The binder covered a patch of loops and helices on a CoA-binding domain from Candidatus Aminicenantes, a surface where prolines, valines and a tyrosine lie among lysines and arginines.

Target sequence: MNGARNKINEFLNEKEIAVVGASRNPAKYGNIVFKKLKSAGYLVYPVNPRADLVDGQRAYPDLASLPETVRAAVVVVPPEISEKIAAQAVAAGFRYIWFQPGAESETAISLLEAAGISVIHGTCLLVRVSP

Starting minibinder, 77 residues: NNSSSLRKYLTEAQDREIQTHLFDLVERMIARGEKITEETVRAALARVLRENFPDLSEELAHMFIAMVLNRYFDYYD

Modelled complex:
Amino acid sequence: MNGARNKINEFLNEKEIAVVGASRNPAKYGNIVFKKLKSAGYLVYPVNPRADLVDGQRAYPDLASLPETVRAAVVVVPPEISEKIAAQAVAAGFRYIWFQPGAESETAISLLEAAGISVIHGTCLLVRVSP
Amino acid sequence: NNSSSLRKYLTEAQDREIQTHLFDLVERMIARGEKITEETVRAALARVLRENFPDLSEELAHMFIAMVLNRYFDYYD
Repeated sequence: MNGARNKINEFLNEKEIAVVGASRNPAKYGNIVFKKLKSAGYLVYPVNPRADLVDGQRAYPDLASLPETVRAAVVVVPPEISEKIAAQAVAAGFRYIWFQPGAESETAISLLEAAGISVIHGTCLLVRVSP
Repeated sequence: NNSSSLRKYLTEAQDREIQTHLFDLVERMIARGEKITEETVRAALARVLRENFPDLSEELAHMFIAMVLNRYFDYYD
């Protein structure tokens, strides 16, 4: 069994998923990911330090501000921001981080892996989630 | 055969191939010194998808375009 496939299945079995880079703008990828996960039945937590609300839901400024039960995050921000998110994920005790294409940083991935956090990258979440 | 004409699901290899084409396109535009805007990049991405991946569903094409634009333009709003 491929370890990357096992990580993806484990991620998708989480009921609560944070979306780092969730956007209020329906044309942005962060909004598309947020809505797709909600329509698939997940409890989705938007993380966006520039917004109070995303789609009428409370937005959170960082991973530390999320409920302790949230252990999985999908990351749709540029690599330099992903590096900051990785540090937050370690400090907050996250279990799964999925970097979307364009968000990957080798530094962020190495940091998370060294902390024992399961990292998914190189594949698009949207092609793996059922409608 | 209808299902092969309009794909709604992709293999991991197809996903990576599409990603590579799209990001490479934008990086080449930048390297050539082209002035990039959301509108011009969106048009170029749509053309590459039509030419190289004509069996993608409109839904998947839209999602991949939005994904690539997110790397180069304002991602929060």

Every structure and every effect on binding described here was computed, not measured. Each round changed the reference, meaning the best design so far, which was at first the starting binder.

## Round 1

F23T and D74T were made in the binder, and the predicted outcome was a steep decline in binding. Binder Phe23 had rested on target Pro101 and Gly102, while binder Asp74 had formed a salt bridge with target Arg50. The variant could not be placed reliably, so either loss might have mattered.

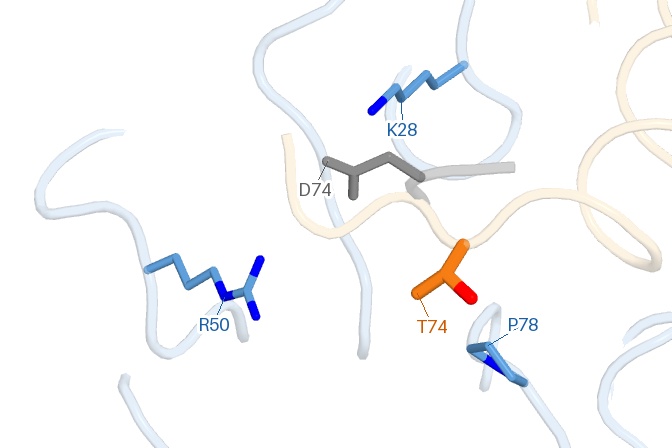
D74T beside target Lys28, Arg50 and Pro78, with the old side chain gray, the new one orange and target residues blue. Throughout, dashed lines are the polar contacts of just the one model drawn; the description keeps to bonds found in a majority of the models.

## Round 2

Carrying Y9H and D74S, the binder was about unchanged in predicted binding. Its position 9 made no lasting contact either way. Binder Ser74 gave up the salt bridge but kept its backbone hydrogen bond to target Lys28. The bridge thus seemed dispensable, casting suspicion on F23T in the previous round.

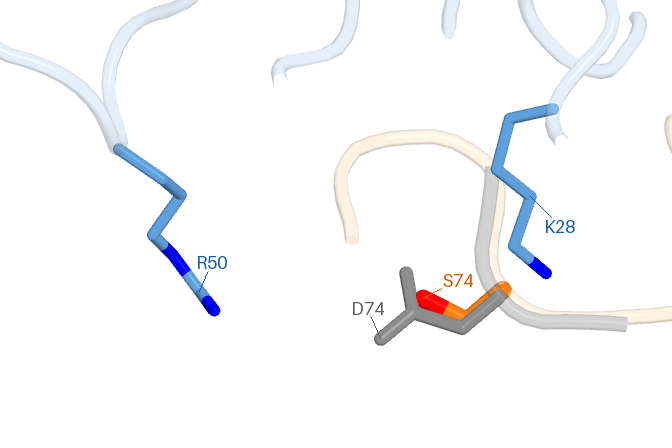
D74S beside target Lys28 and Arg50.

## Round 3

With E12K and R71L, binding was expected to fall far below the reference. Binder Glu12 had paired with target Arg128, and binder Arg71 had lain against target Pro79 and Gly102. No dependable complex emerged. Repulsion between the new lysine and the target arginine was plausible, but inseparable from the effect of R71L.

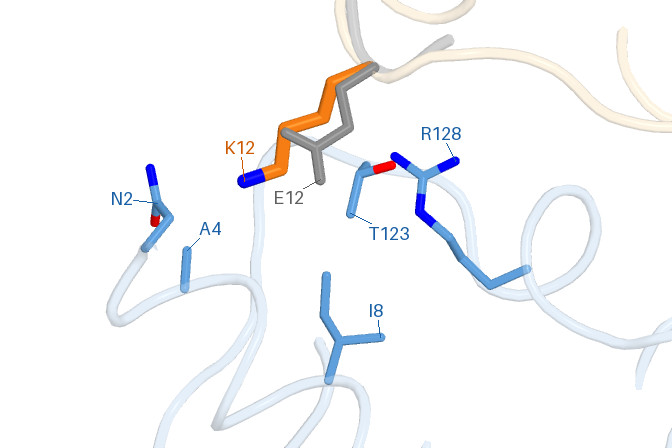
E12K near target Ile8, Thr123 and Arg128.

## Round 4

For E12L with Q19I, the computed verdict was an improved binder. In the binder's first helix, Leu12 lost the salt bridge but touched target Thr123 as well as Arg128. Binder Ile19 kept the contact with target Pro101 and also reached Thr123, while the backbone of binder Leu10 and Thr11 gained hydrogen bonds to target Arg128. Nonpolar side chains may suit the proline ring and threonine methyl group here. Both changes were carried forward.

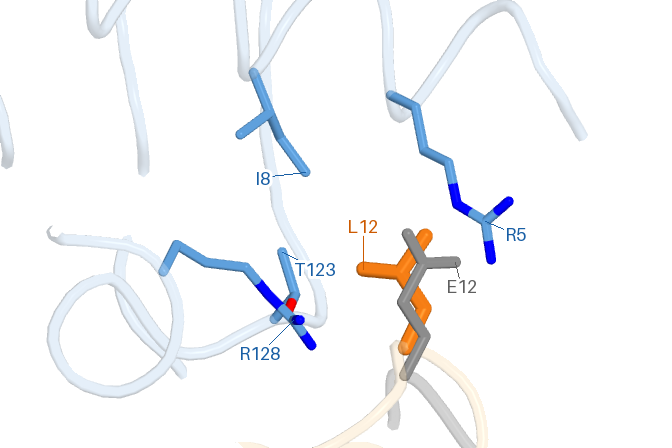
E12L among target Arg5, Ile8, Thr123 and Arg128.

## Round 5

Introducing L10F and N70D sharply decreased predicted affinity. Binder Phe10 touched target Val127 but lost the backbone bond to Arg128. In the binder's third helix, Asn70 had hydrogen-bonded to the backbone of target Val76; aspartate bonded to that of target Tyr29 and Gly30 instead. Unlike asparagine, a charged aspartate side chain cannot donate a hydrogen bond, which may explain the switch.

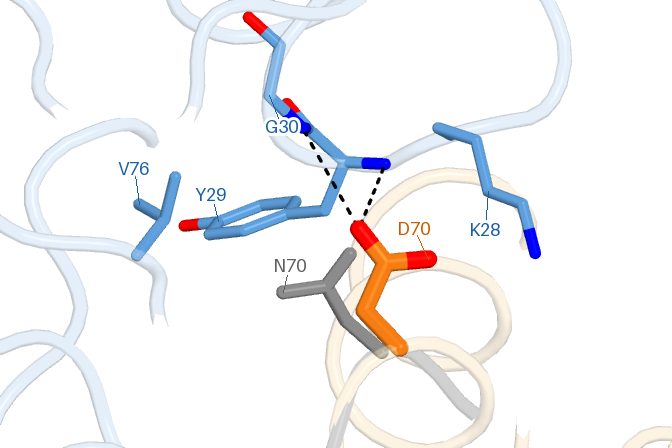
N70D with target Lys28, Tyr29, Gly30 and Val76.

## Round 6

The D15A and F23Y variant was predicted to perform far worse than the reference. Binder Asp15 had made a hydrogen bond to target Thr123 and a salt bridge to Arg128; alanine retained only a contact with target Val127. Binder Tyr23 kept its ring's contacts and added a bond to the backbone of target Pro101, so the missing aspartate seemed the likelier cause.

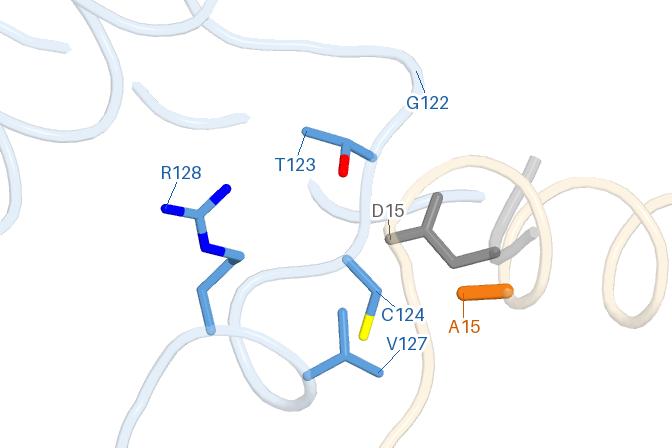
D15A facing target Thr123, Cys124, Val127 and Arg128.

## Round 7

The binder received E38A and R71K, and modelled binding declined greatly. Removing Glu38 from its second helix broke a salt bridge with target Lys28. Binder Lys71 still met target Gly102 but no longer Pro79, suggesting that charge alone might not replace arginine's broad, flat end.

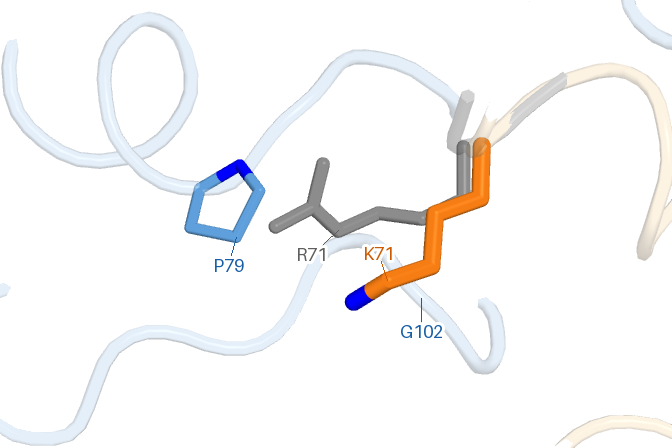
R71K beside target Pro79 and Gly102.

## Round 8

Carrying R16S, N70L and D74Q, the binder was severely impaired in predicted binding. Its Ser16 lost a hydrogen bond to the backbone of target Gly122, and its Leu70 lay against target Val76 and Val77 without asparagine's hydrogen bond. Binder Gln74 only grazed target Lys28 and Pro78. Nonpolar contact apparently did not compensate for the lost polar links.

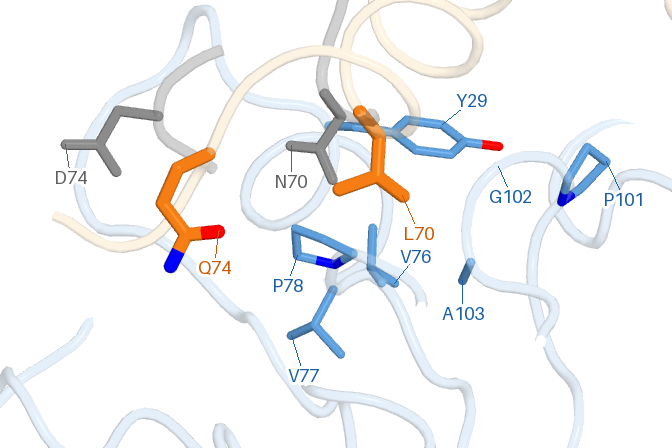
N70L and D74Q near target Tyr29, Val76, Val77 and Pro78.

## Round 9

With E38W and A66V, binding was expected to decrease relative to the reference. Binder Val66 reached target Lys28 and Ile32 in addition to Tyr29, but binder Trp38 found no stable partner. As in round 7, losing the salt bridge to target Lys28 accompanied a decline, although neither round isolated it.

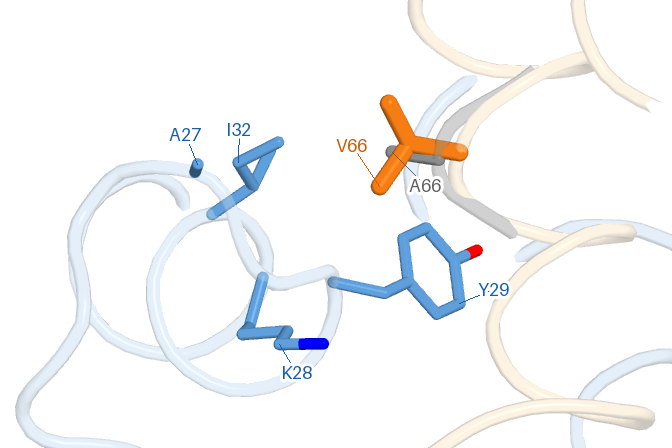
A66V against target Lys28, Tyr29 and Ile32.

## Round 10

For Y9H, L12M and D24A, the computed verdict was a roughly equivalent binder. Its Met12 touched target Ile8 and Thr123, where leucine had touched Thr123 and Arg128. Binder His9 and Ala24 made no persistent contact. One sizeable nonpolar side chain seemed able to replace another at position 12.

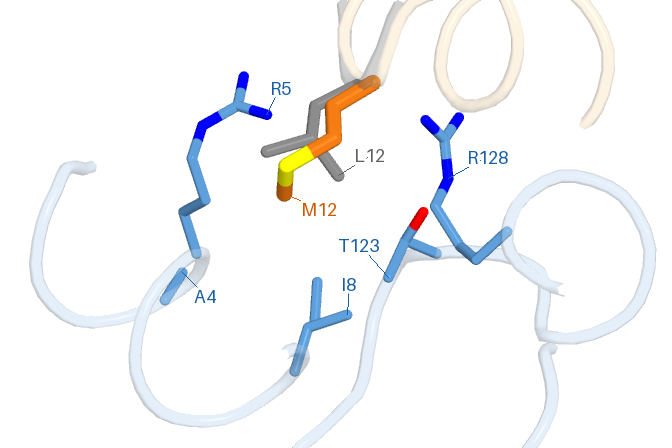
L12M among target Ile8, Thr123 and Arg128.

## Round 11

Introducing M67Y, Y76L and D77Q greatly reduced predicted affinity. Binder Met67 had nestled among target Tyr29, Pro101 and Cys124. In the binder's tail, Tyr76 had covered target Gly21 and Asn48 through Arg50, while the terminal Asp77 had paired with target Arg24. The variant's placement was too uncertain to show which loss counted.

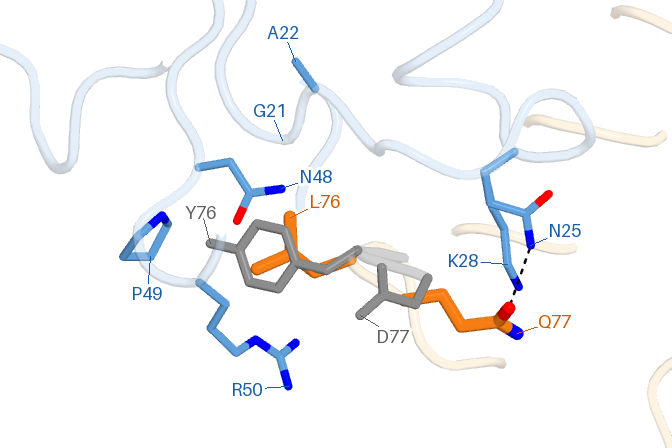
Y76L and D77Q near target Gly21, Asn25, Asn48 and Arg50.

## Round 12

The K8Q, L60F and D74P variant was predicted to outperform the reference. Binder Phe60 settled against target Val127, which leucine had only brushed. Binder Pro74 exchanged polar links to target Lys28 and Arg50 for contact with Pro78, while binder position 8 remained unengaged. The larger ring may have filled space, and proline may have stiffened the tail, but their contributions were not separated. All three changes entered the reference.

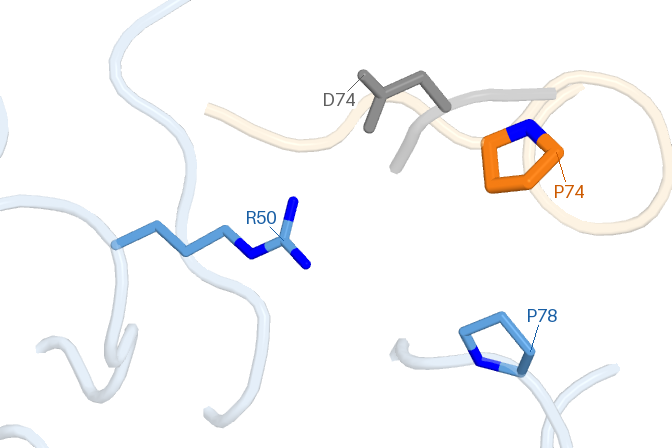
D74P beside target Arg50 and Pro78.

## Round 13

R7F, L12M and F60H were made, with essentially no change in modelled binding. Binder Phe7 removed a positive charge near target Lys36 and spread over the target's last residues, but lost a hydrogen bond to its Ser130. Binder Met12 still touched target Ile8, and binder His60 still met target Val127. Gains and losses may have balanced.

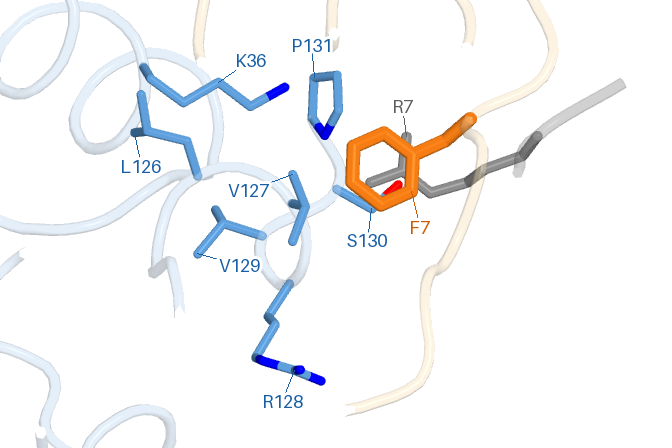
R7F with target Lys36, Val127, Val129, Ser130 and Pro131.

## Round 14

Carrying L12R and R71H, the binder was strongly impaired in predicted binding. Its Leu12 had contacted target Ile8 and Thr123, and its Arg71 target Pro79 and Gly102; no trustworthy arrangement was found for the variant. As in round 3, a positive charge at position 12 coincided with replacing binder Arg71, leaving the cause ambiguous.

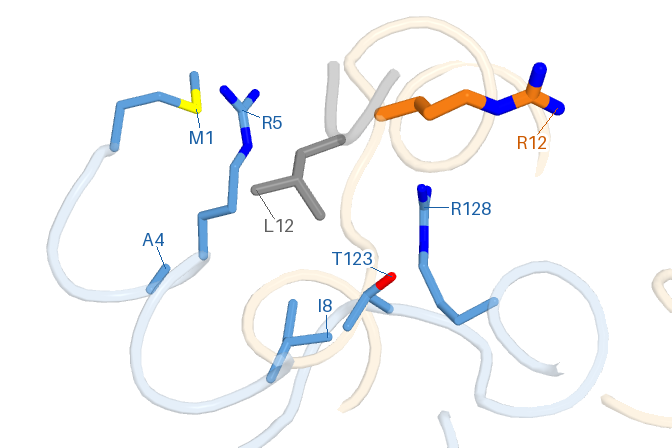
L12R, with the variant overlaid on the earlier design's pose, near target Arg5, Ile8, Thr123 and Arg128.

## Round 15

With R7E and Y75L, binding was expected to stay about level with the reference. Binder Glu7 let go of target Ser130 and Pro131, and binder Leu75 kept target Lys28 but not Asn25. The binder's opening loop lost its backbone bonds to target Arg128, while binder Gln8 bonded to the backbone of target Val127 and Val129, perhaps compensating.

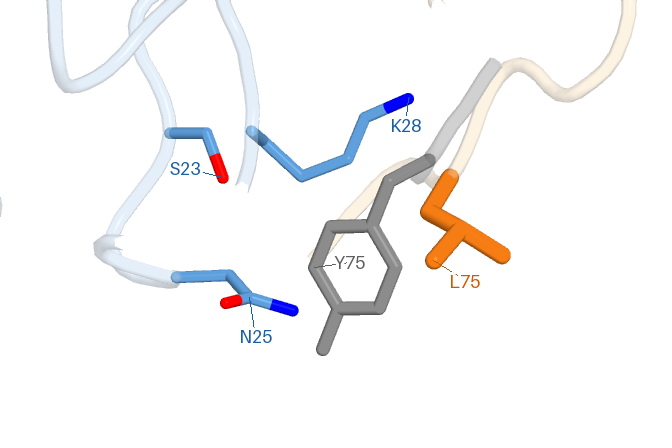
Y75L beside target Ser23, Asn25 and Lys28.

## Round 16

For L10V, M67F and Y75L, the computed verdict was an impaired binder. Its Val10 lost contact with target Val127, while its Phe67 kept methionine's partners, target Tyr29, Pro101 and Cys124. Round 15 had tolerated both Y75L and that lost contact, so the contacts offered little explanation. A rigid ring might fit less comfortably than flexible methionine.

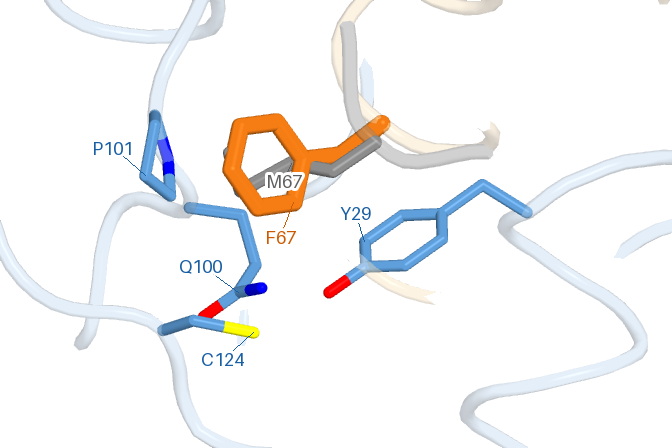
M67F among target Tyr29, Gln100, Pro101 and Cys124.

## Round 17

Introducing I36M and M63I increased predicted affinity. Binder position 36, in a loop, had no consistent target contact before or after, and binder Ile63 met target Lys36 and Leu126 just as methionine had. Elsewhere, binder Leu12 regained target Arg128, and binder Ala66 regained target Tyr29. Contacts at the changed positions did not explain the gain, though a subtle reseating was possible. Both changes were kept.

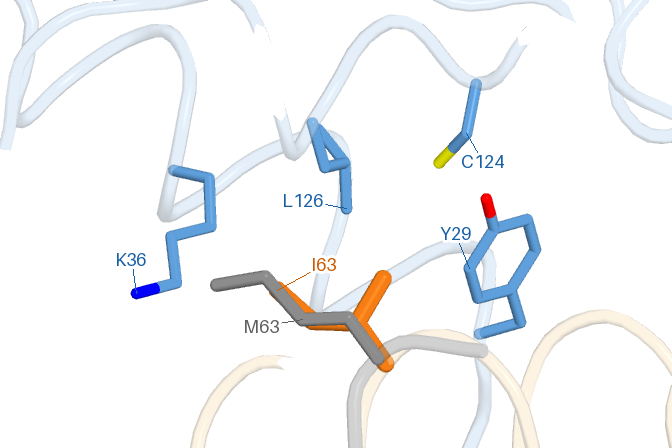
M63I with target Tyr29, Lys36, Cys124 and Leu126.

## Round 18

The F23V and N70W variant was predicted to perform much worse than the reference. Binder Val23 no longer held onto target Pro101 and Gly102. Binder Trp70 spread onto target Val77, Gly102 and Ala103 but lacked the hydrogen bond to the Val76 backbone. Its bulk may also have disturbed binder Arg71, which lost contact with target Pro79.

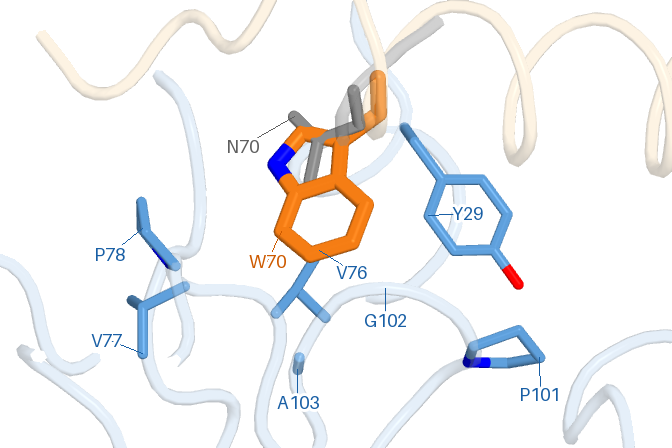
N70W among target Tyr29, Val76, Val77, Gly102 and Ala103.

## The resulting design

The best design came from round 17. It carried K8Q, E12L, Q19I, I36M, L60F, M63I and D74P, and was predicted to bind far better than the start, with a confidently modelled interface.

Final sequence: NNSSSLRQYLTLAQDREIITHLFDLVERMIARGEKMTEETVRAALARVLRENFPDLSEEFAHIFIAMVLNRYFPYYD

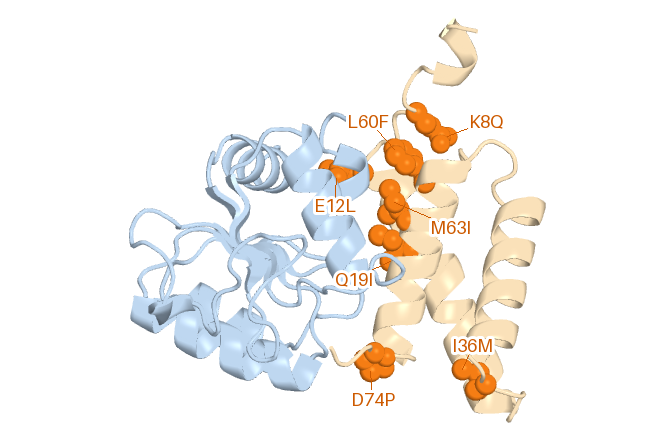
The whole final complex, with the target pale blue, the binder pale orange and side chains that differ from the start as orange spheres.

## What this target wants

Because changes always came in groups, preferences at single positions remain inferences. On the binder's first helix, the predictions favored leucine or methionine at 12, near target Ile8, and isoleucine at 19 with phenylalanine at 23, against target Pro101. On the third helix, they favored a ring at 60 against target Val127, isoleucine at 63 against target Leu126, and methionine at 67 beside target Tyr29. Proline at 74 suited target Pro78.

The predictions also favored keeping particular polar side chains: binder Asp15 for target Thr123 and Arg128, binder Glu38 for target Lys28, binder Asn70 for the target's Val76 backbone, and binder Arg71 for target Pro79 and Gly102. Salt bridges from binder positions 12 and 74 appeared expendable, and positions 7, 9 and 24 tolerated substitution. The changes to avoid were those seen only in variants predicted to bind less well, chiefly a positive charge at 12, aromatic rings at 67, and replacement of binder Leu10, Asp15, Phe23, Glu38, Asn70, Arg71 or the terminal Tyr76 and Asp77 pair.